# Variants of a minibinder against an excinuclease ABC C subunit domain protein

The target is an excinuclease ABC C subunit domain protein from Cyanobacteriota.

Target sequence: MPESIQQEAQAIVDSLAFIPFQDCIALSKEFRELPMSAGIYAVKHRTLGILYIGKTRTLRDRFRSGHKALLWAFIEELKVTDIRIAFYQLDFIQWIQLSSELESLIIQAINPPYNVRIPARD

Starting binder sequence: QFSMNVVFFLLNADQLPNPEVAKALEELRKTLREILKIGQKLGNPEKGYEIIMDVAEDYKKYIVENLGGTDDSLDEYYKSQ

Computed backbone of the complex, before any changes:
């Protein structure tokens, strides 16, 4: 496995973890603060950390139709105000060529509690 | 399809004035946990996720139709944040 993809995955892990919770995107129905680009995203909790990692072709659209991780948050009795979204944008080439392997490496590194064996669809 | 309206409704529904809403949410949580456990035990977690999305939608409809909830009241809560 090329050293450069492992280094890129670690940089994304650091970026998602480094963004302070207050700077992450609050939950909303429209998610206008999320870009239309592809990316890797984290569902973050104020004190529990990263709950879920995923990838999508269009960051804004991923959350407008709901998300399994947020239903898990309901089951676990988490508050909506304690959940925000962090993301890392991917350009079209990165999305096509790297996104699946990047997602896998990042999930493996973070081991988020809401990622099940079968990843959510984009 | 599971929608963000269902998510916001469920995450905020305990702010609705009817005390029976809290009871319905507790029953929903227990039901969702059991369905997911069954899906895992049977080796079909994807089916479990499909079922819980339908059940969650049905509970939202029940609460809206019978217990006084509306999507608009939850939109107002979000705007105040």
């Amino acid at each position: 496995m090329p050293e450069s993809i492992q280094q890129e995955a670690q940089a994304i892990v650091d970026s998602l973890a480094f963004i302070p919770f207050q700077d992450c995107i609050a939950l909303s129905k429209e998610f206008r603060e999320l870009p239309m680009s592809a990316g890797i995203y984290a569902v973050k909790h104020r004190t529990l950390g990263i709950l879920y990692i995923g990838k999508t072709r269009t960051l804004r659209d991923r959350f407008r139709s709901g998300h399994k991780a947020l239903l898990w948050a309901f089951i676990e009795e988490l508050k909506v105000t304690d959940i925000r979204i962090a993301f890392y944008q991917l350009d079209f080439i990165q999305w096509i060529q790297l996104s699946s392997e990047l997602e896998s490496l990042i999930i493996q590194a973070i081991n988020p509690p809401y990622n099940v064996r079968i990843p959510a669809r984009d | 399809q599971f929608s963000m309206n269902v998510v916001f409704f469920l995450l905020n529904a305990d702010q609705l004035p009817n005390p029976e809403v809290a009871k319905a949410l507790e029953e929903l949580r227990k039901t969702l946990r059991e369905i997911l456990k069954i899906g895992q035990k049977l080796g079909n977690p994807e089916k479990g996720y499909e079922i819980i999305m339908d059940v969650a939608e049905d509970y939202k409809k029940y609460i809206v139709e019978n217990l006084g909830g509306t999507d608009d009241s939850l939109d107002e809560y979000y705007k105040s944040q």

All structures and binding effects described here are computed, and would need to be confirmed by experiment.

## Variant 1: L10A

Introducing L10A into the starting design loosens its predicted grip on the target. Leu10, in binder helix 1, rests against target Phe74, whereas the variant cannot be placed reliably. Alanine is probably too short to cover the aromatic ring, and leucine stays.

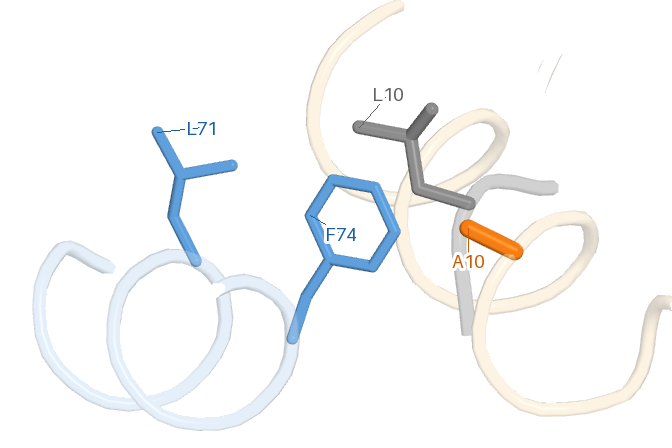
L10A beside target Leu71 and Phe74, with the old side chain in gray, the new one in orange and target residues in blue. Here and below, any dashes link polar atoms that lie close in one sampled model; a bond that most other predictions lack is treated as absent in the text.

## Variant 2: L25M

The L25M mutation is predicted to destabilize binding. Leu25 meets the same target Phe74 from binder helix 2. Methionine gives no dependable binding geometry; it is also hydrophobic, but its flexible, unbranched chain may fit the ring less snugly. The mutation is dropped.

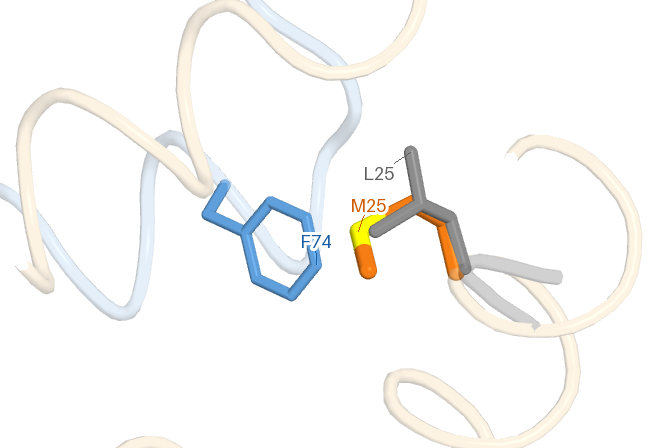
L25M beside target Phe74.

## Variant 3: N5W+L11I+R29L

The binder receives N5W+L11I+R29L, and predicted binding declines steeply. In the starting design, binder Asn5 hydrogen-bonds to target Lys29, and binder Leu11 contacts target Phe74 and Val80. Binder Arg29 hydrogen-bonds to the backbone of target Phe74 while lying against Phe74, Ile75 and Glu77. The variant's placement is uncertain, and lost hydrogen bonds cannot be separated from altered packing as causes. None of the mutations is kept.

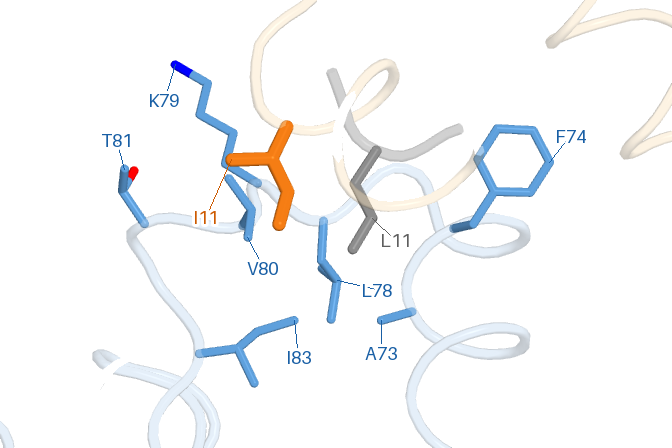
L11I, laid onto the earlier design's pose, near target Ala73, Phe74, Val80 and Ile83.

## Variant 4: N5Q+R29V+L32V

The modelled affinity with N5Q+R29V+L32V falls far below that of the starting design, which is retained. Binder Arg29 and Leu32 both reach from helix 2 to target Phe74 and Ile75. Valine is shorter and less suited to a helix, while glutamine could disturb the bond from binder Asn5 to target Lys29. No reliable complex emerges to distinguish these explanations.

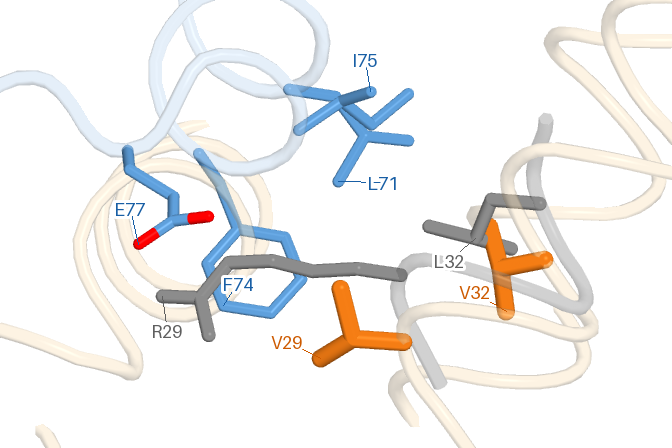
R29V and L32V, laid onto the earlier design's pose, near target Leu71, Phe74, Ile75 and Glu77.

## Variant 5: F2S

Grafting F2S onto the starting design greatly improves its predicted grip. Phe2, in the binder's N-terminal loop, contacts target Gly66 and Leu71, whereas serine has no consistent partner. The binder shifts: its Asn5 gains a hydrogen bond to the backbone of target Phe63 and contact with Gly66, and its Val7 reaches target Leu71. Binder Met4 leaves target Phe31 and Leu70, and binder Met53 leaves target Lys68. Removing the ring may let neighboring residues settle more favorably. F2S is carried forward.

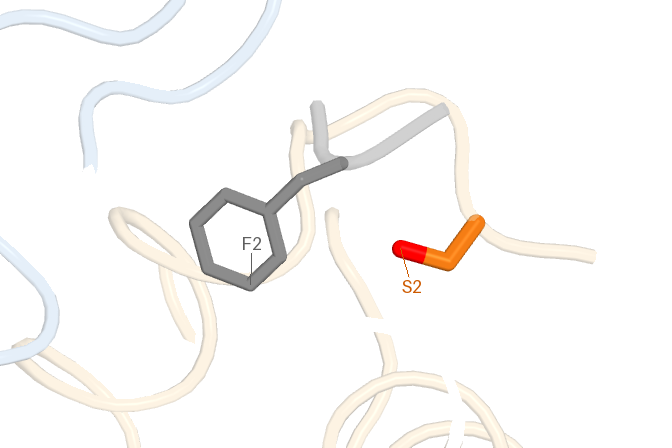
F2S, with the old binder laid onto the new pose and no target residue close enough to be drawn.

## Variant 6: L25W

L25W is computed to be strongly destabilizing for binding relative to the best design so far. Binder Leu25 lies against target Phe74, and the tryptophan variant has no well-defined position on the target. Together with L25M, this suggests that leucine's shape matters beyond its hydrophobicity. Leucine remains.

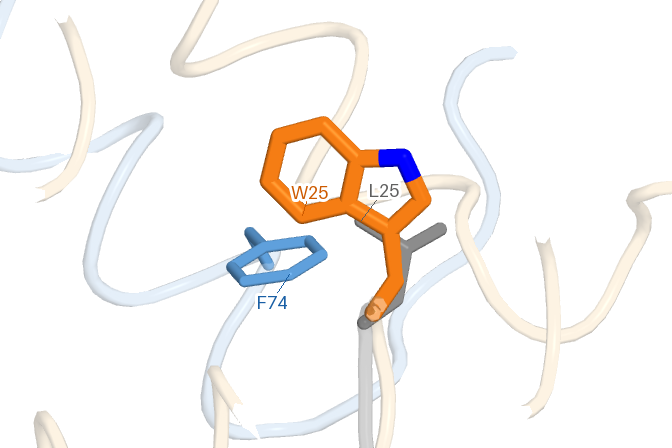
L25W, laid onto the earlier design's pose, beside target Phe74.

## Variant 7: R29Y

With R29Y, the outcome is a large decline in predicted binding. Binder Arg29 combines packing along target Phe74, Ile75 and Glu77 with a hydrogen bond to the Phe74 backbone. A rigid tyrosine probably cannot do both, although the modelled complex is too uncertain to show this. Arginine is retained.

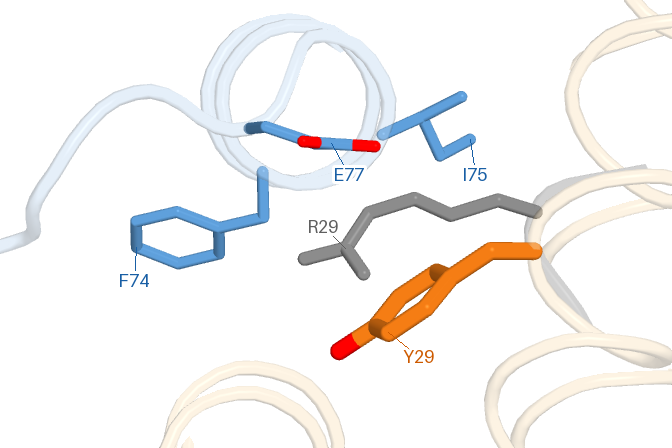
R29Y near target Phe74, Ile75 and Glu77.

## Variant 8: L11F

The predicted affinity with L11F trails that of the best design so far. Binder Leu11 sits among target Leu70, Phe74 and Val80. Phenylalanine keeps the latter two and trades Leu70 for Ala73 and Ile83, while binder Asn5 loses its hydrogen bond to the backbone of target Phe63. The ring may fit this hydrophobic site only at a cost to the nearby binder loop, and it is not kept.

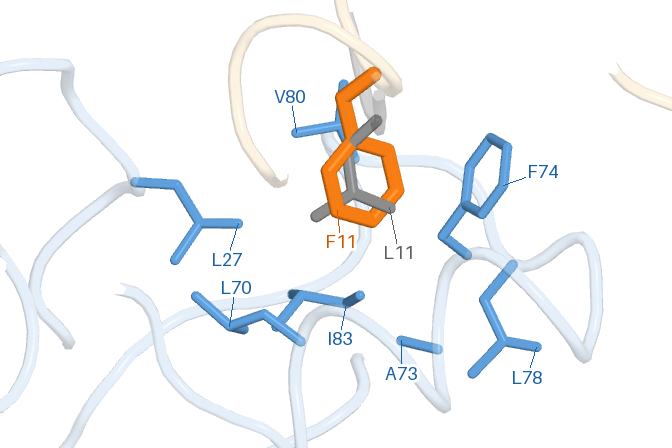
L11F among target Leu70, Ala73, Phe74, Val80 and Ile83.

## Variant 9: M53F

Adding M53F to the best design so far tightens its modelled grip. Met53, in binder helix 3, only grazes target Leu71, whereas phenylalanine lies against Gly66, Lys68 and Leu71. Binder Tyr49 also gains a hydrogen bond to target Trp72 and contact with Pro119. The broad ring plausibly covers surface that methionine leaves open, including the aliphatic part of the lysine. M53F joins F2S.

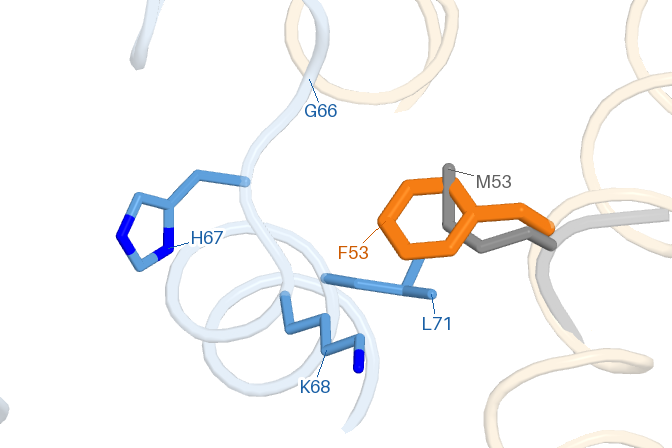
M53F near target Gly66, His67, Lys68 and Leu71.

## Variant 10: S2P

S2P is predicted to destabilize binding severely. Binder Ser2 has no stable target contact, and proline merely brushes target Ser65 and Gly66. Binder Met4 moves from target Lys29 to Phe31 and Leu70, and binder Phe8 gains target Val80. However, binder Val7 loses target Leu71, and binder Tyr49 loses its hydrogen bond to the backbone of target Arg117. In this background, the cost may lie in these wider rearrangements. Serine stays.

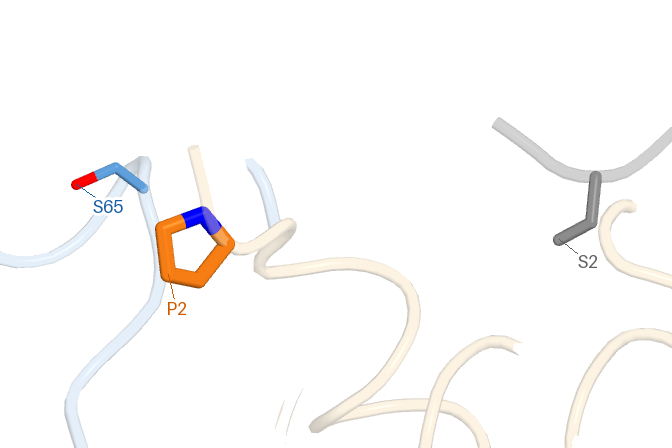
S2P near target Ser65, with the old binder laid onto the new pose.

## Variant 11: N5D

The binder takes N5D, and computed binding drops sharply. Binder Asn5 contacts target Arg64, whereas aspartate forms a salt bridge with target Lys29. Binder Met4 leaves that lysine for target Phe31, Gly66 and Leu70, and binder Tyr49 loses its hold on the target's Arg117 backbone and Ile118. The new charge pair may draw the loop into a poorer arrangement. Asparagine is retained.

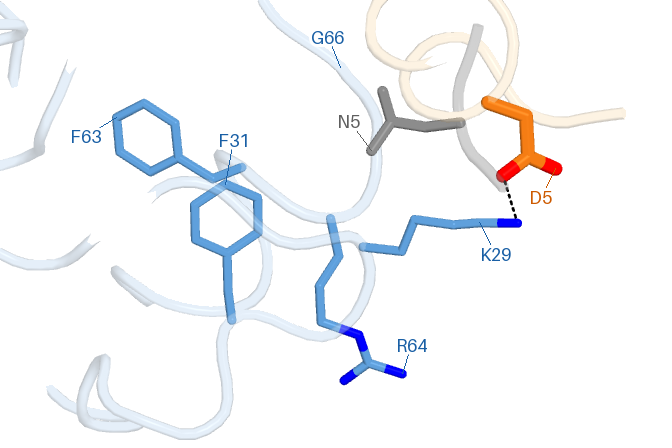
N5D among target Lys29, Phe31, Phe63, Arg64 and Gly66.

## Variant 12: R29V

The affinity expected with R29V is far below that of the best design so far. Tested alone, this mutation is enough to leave the binding geometry unresolved. Valine cannot reproduce the side-chain hydrogen bond from binder Arg29 to the backbone of target Phe74, and probably lacks the reach to cover Ile75 and Glu77. It is not adopted.

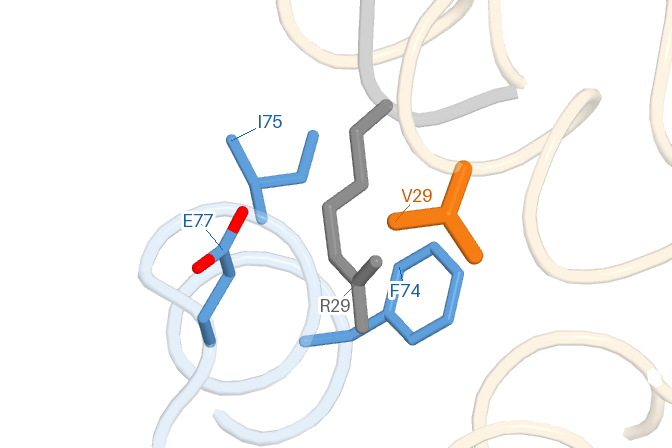
R29V near target Phe74, Ile75 and Glu77.

## Variant 13: R29W+E46V+D75E

Grafting R29W+E46V+D75E onto the best design so far greatly loosens its predicted grip. Besides binder Arg29, the mutations replace binder Glu46, which touches target Pro119, and binder Asp75, which forms a salt bridge with target Lys29. The new contacts cannot be assigned reliably. Earlier variants make the missing arginine a plausible cause, but the other mutations may contribute. All are discarded.

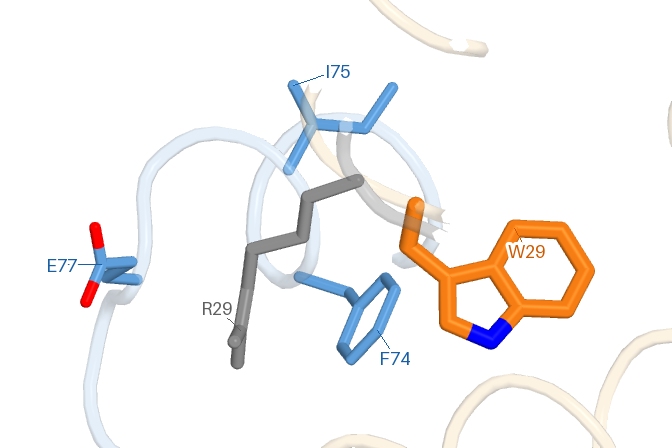
R29W, laid onto the earlier design's pose, near target Phe74, Ile75 and Glu77.

## Variant 14: F8L

F8L is computed to stabilize binding. Phe8, in binder helix 1, lies along target Leu27, Ser28 and Lys29; leucine keeps the first two and exchanges Lys29 for Phe31. Binder Leu11 gains target Leu70, and binder Tyr49 trades target Ile118 for Leu71, which binder Leu32 and Phe53 release. A smaller hydrophobic side chain may seat more easily against this target loop. F8L is carried forward.

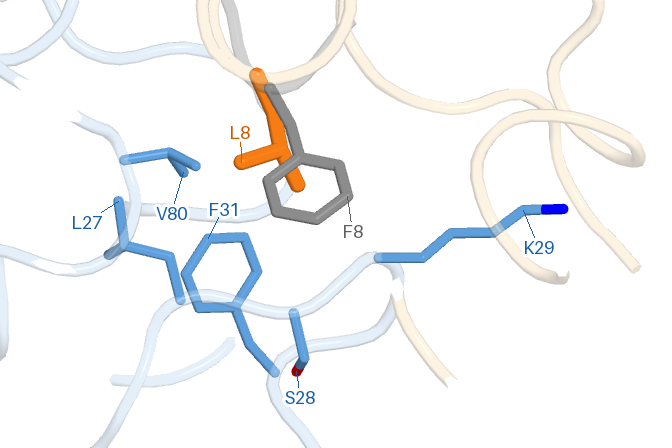
F8L near target Leu27, Ser28, Lys29 and Phe31.

## Variant 15: N12I

The next change is N12I, and predicted binding improves. Both side chains contact target Val80 from binder helix 1, but isoleucine presumably suits that nonpolar partner better than an amide does. Binder Ser2 gains a hydrogen bond to target Glu30, and binder Asp14 and Gln40 reach target Phe74 and Ile118, respectively. Binder Leu8 loses target Phe31, and binder Tyr49 loses target Leu71 and the Arg117 backbone bond. N12I is kept.

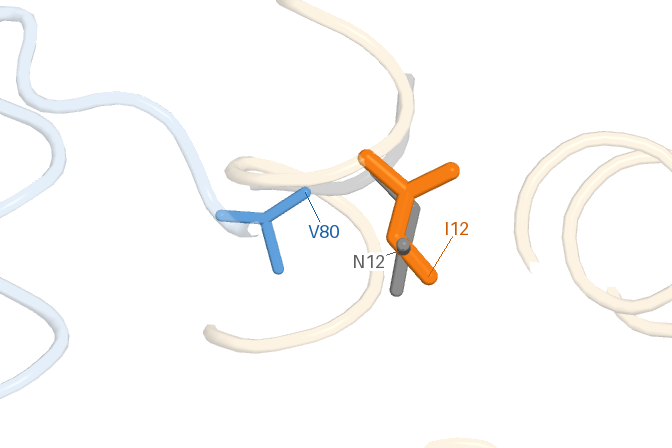
N12I beside target Val80.

## Variant 16: S2P+E46R+I52A

The modelled affinity with S2P+E46R+I52A exceeds that of the best design so far. Binder Pro2 preserves serine's backbone hydrogen bond to target Lys29 and rests against Glu30 instead of hydrogen-bonding to it. Binder Arg46 grazes target Asp122, where glutamate has no steady partner, and binder Ala52 keeps only a trace of isoleucine's contact with target Leu71. Binder Tyr49 regains target Leu71 and the Arg117 backbone bond, binder Pro45 meets target Pro119, and binder Gln40 leaves target Ile118.

No single mutation can be credited. Since S2P alone fares much worse in an earlier background, its effect may depend on the surrounding sequence. All three are carried forward.

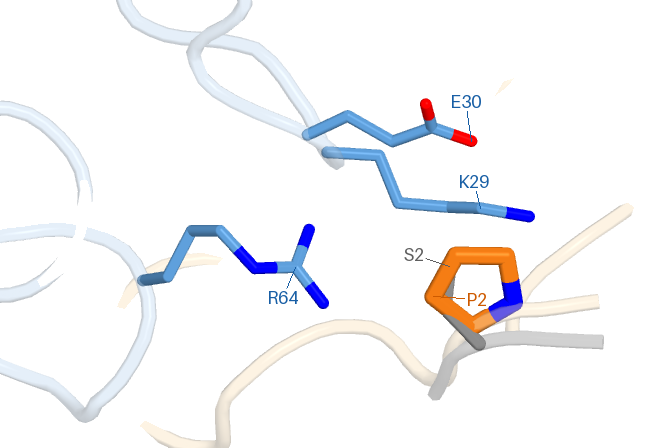
S2P near target Lys29, Glu30 and Arg64.

## Variant 17: L32F+Y49Q+D72P

Adding L32F+Y49Q+D72P weakens the predicted grip of the best design so far. Binder Phe32 adds target Leu71 to leucine's contacts with Phe74 and Ile75. Binder Gln49, however, keeps only target Lys68, giving up tyrosine's packing against Leu71 and Pro119 and its hydrogen bonds to Trp72 and the Arg117 backbone. Proline removes the salt bridge between binder Asp72 and target Lys29, and binder Leu11 loses target Ile83. These losses probably outweigh the added contact, and the variant is set aside.

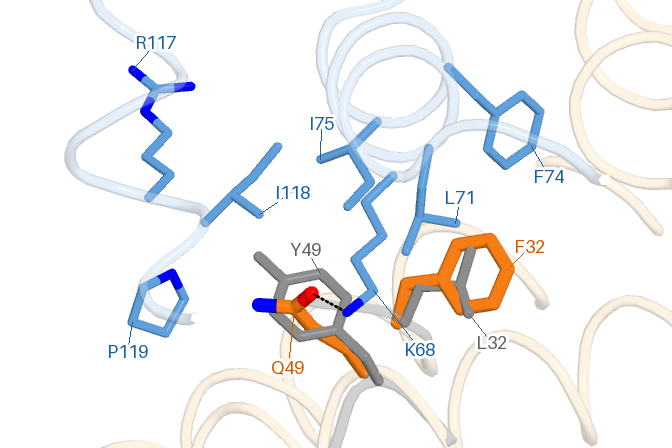
Y49Q and L32F near target Lys68, Leu71, Phe74, Ile75, Arg117 and Pro119.

## Variant 18: L8V+L11F+D72Y

L8V+L11F+D72Y is predicted to be strongly destabilizing for binding. Binder Val8 touches target Phe31 in place of Leu27 and Ser28, binder Phe11 adds target Leu27, and binder Tyr72 forfeits the salt bridge to target Lys29. Although binder Gln15 gains target Val80, the binder's N-terminal region loosens: its Pro2 and Asn5 lose hydrogen bonds to target Lys29 and the Arg64 backbone, and its Val7 leaves target Gly66. This echoes L11F alone, but the individual effects are not separated. The mutations are not kept.

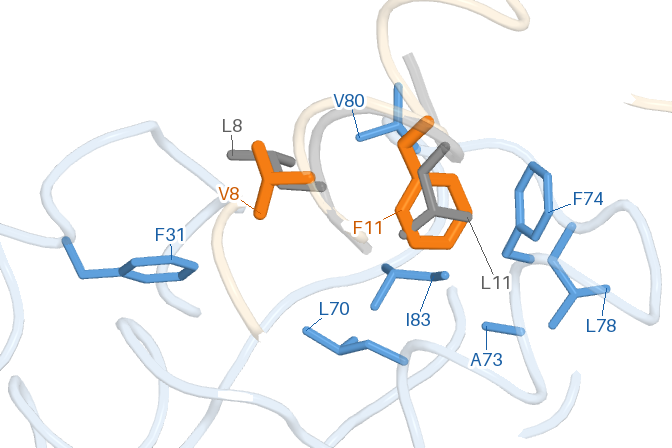
L11F and L8V among target Phe31, Leu70, Phe74, Val80 and Ile83.

## The resulting design and what the target favors

The best design overall is variant 16, which carries F2P+F8L+N12I+E46R+I52A+M53F relative to the start. Its predicted binding is far better than the starting design's, and its interface is modelled with confidence.

Final binder sequence: QPSMNVVLFLLIADQLPNPEVAKALEELRKTLREILKIGQKLGNPRKGYEIAFDVAEDYKKYIVENLGGTDDSLDEYYKSQ

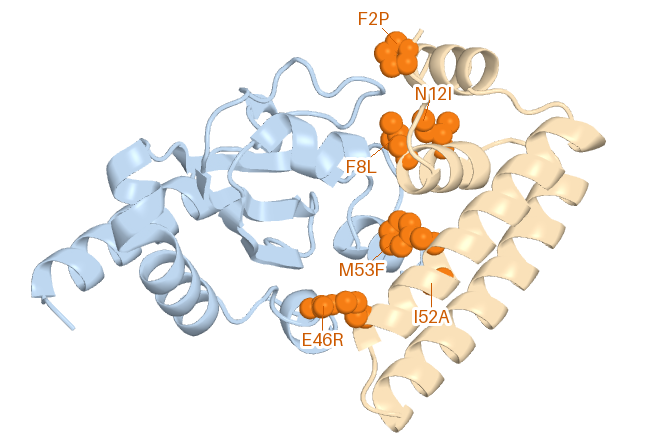
The final complex, with the target in pale blue, the binder in pale orange and side chains that differ from the start as orange spheres.

The predictions favor an aliphatic surround for target Phe74, supplied by binder leucines 10, 11, 25, 28 and 32, with binder Arg29 adding both packing and a hydrogen bond to the target backbone. Along binder helix 1, they prefer leucine at position 8 against target Leu27 and Ser28, and isoleucine at position 12 against target Val80.

On binder helix 3, the models favor aromatic side chains: Phe53 covers target Lys68 and Leu71, and binder Tyr49 combines packing with hydrogen bonds to target Trp72 and the Arg117 backbone. Other polar anchors are a neutral binder Asn5, bonded to the backbone of target Phe63 and Arg64, and an acidic binder Asp72, paired with target Lys29. Binder positions 32, 49 and 72 are tested only in combination, so their preferences are less certain.

The predictions argue against replacing binder Arg29, shortening Leu10 to alanine, enlarging Leu11 to phenylalanine, exchanging Leu25 for methionine or tryptophan, or making position 5 acidic. At binder position 2, they favor serine over a bulky phenylalanine, and accept proline only in a compatible surrounding sequence.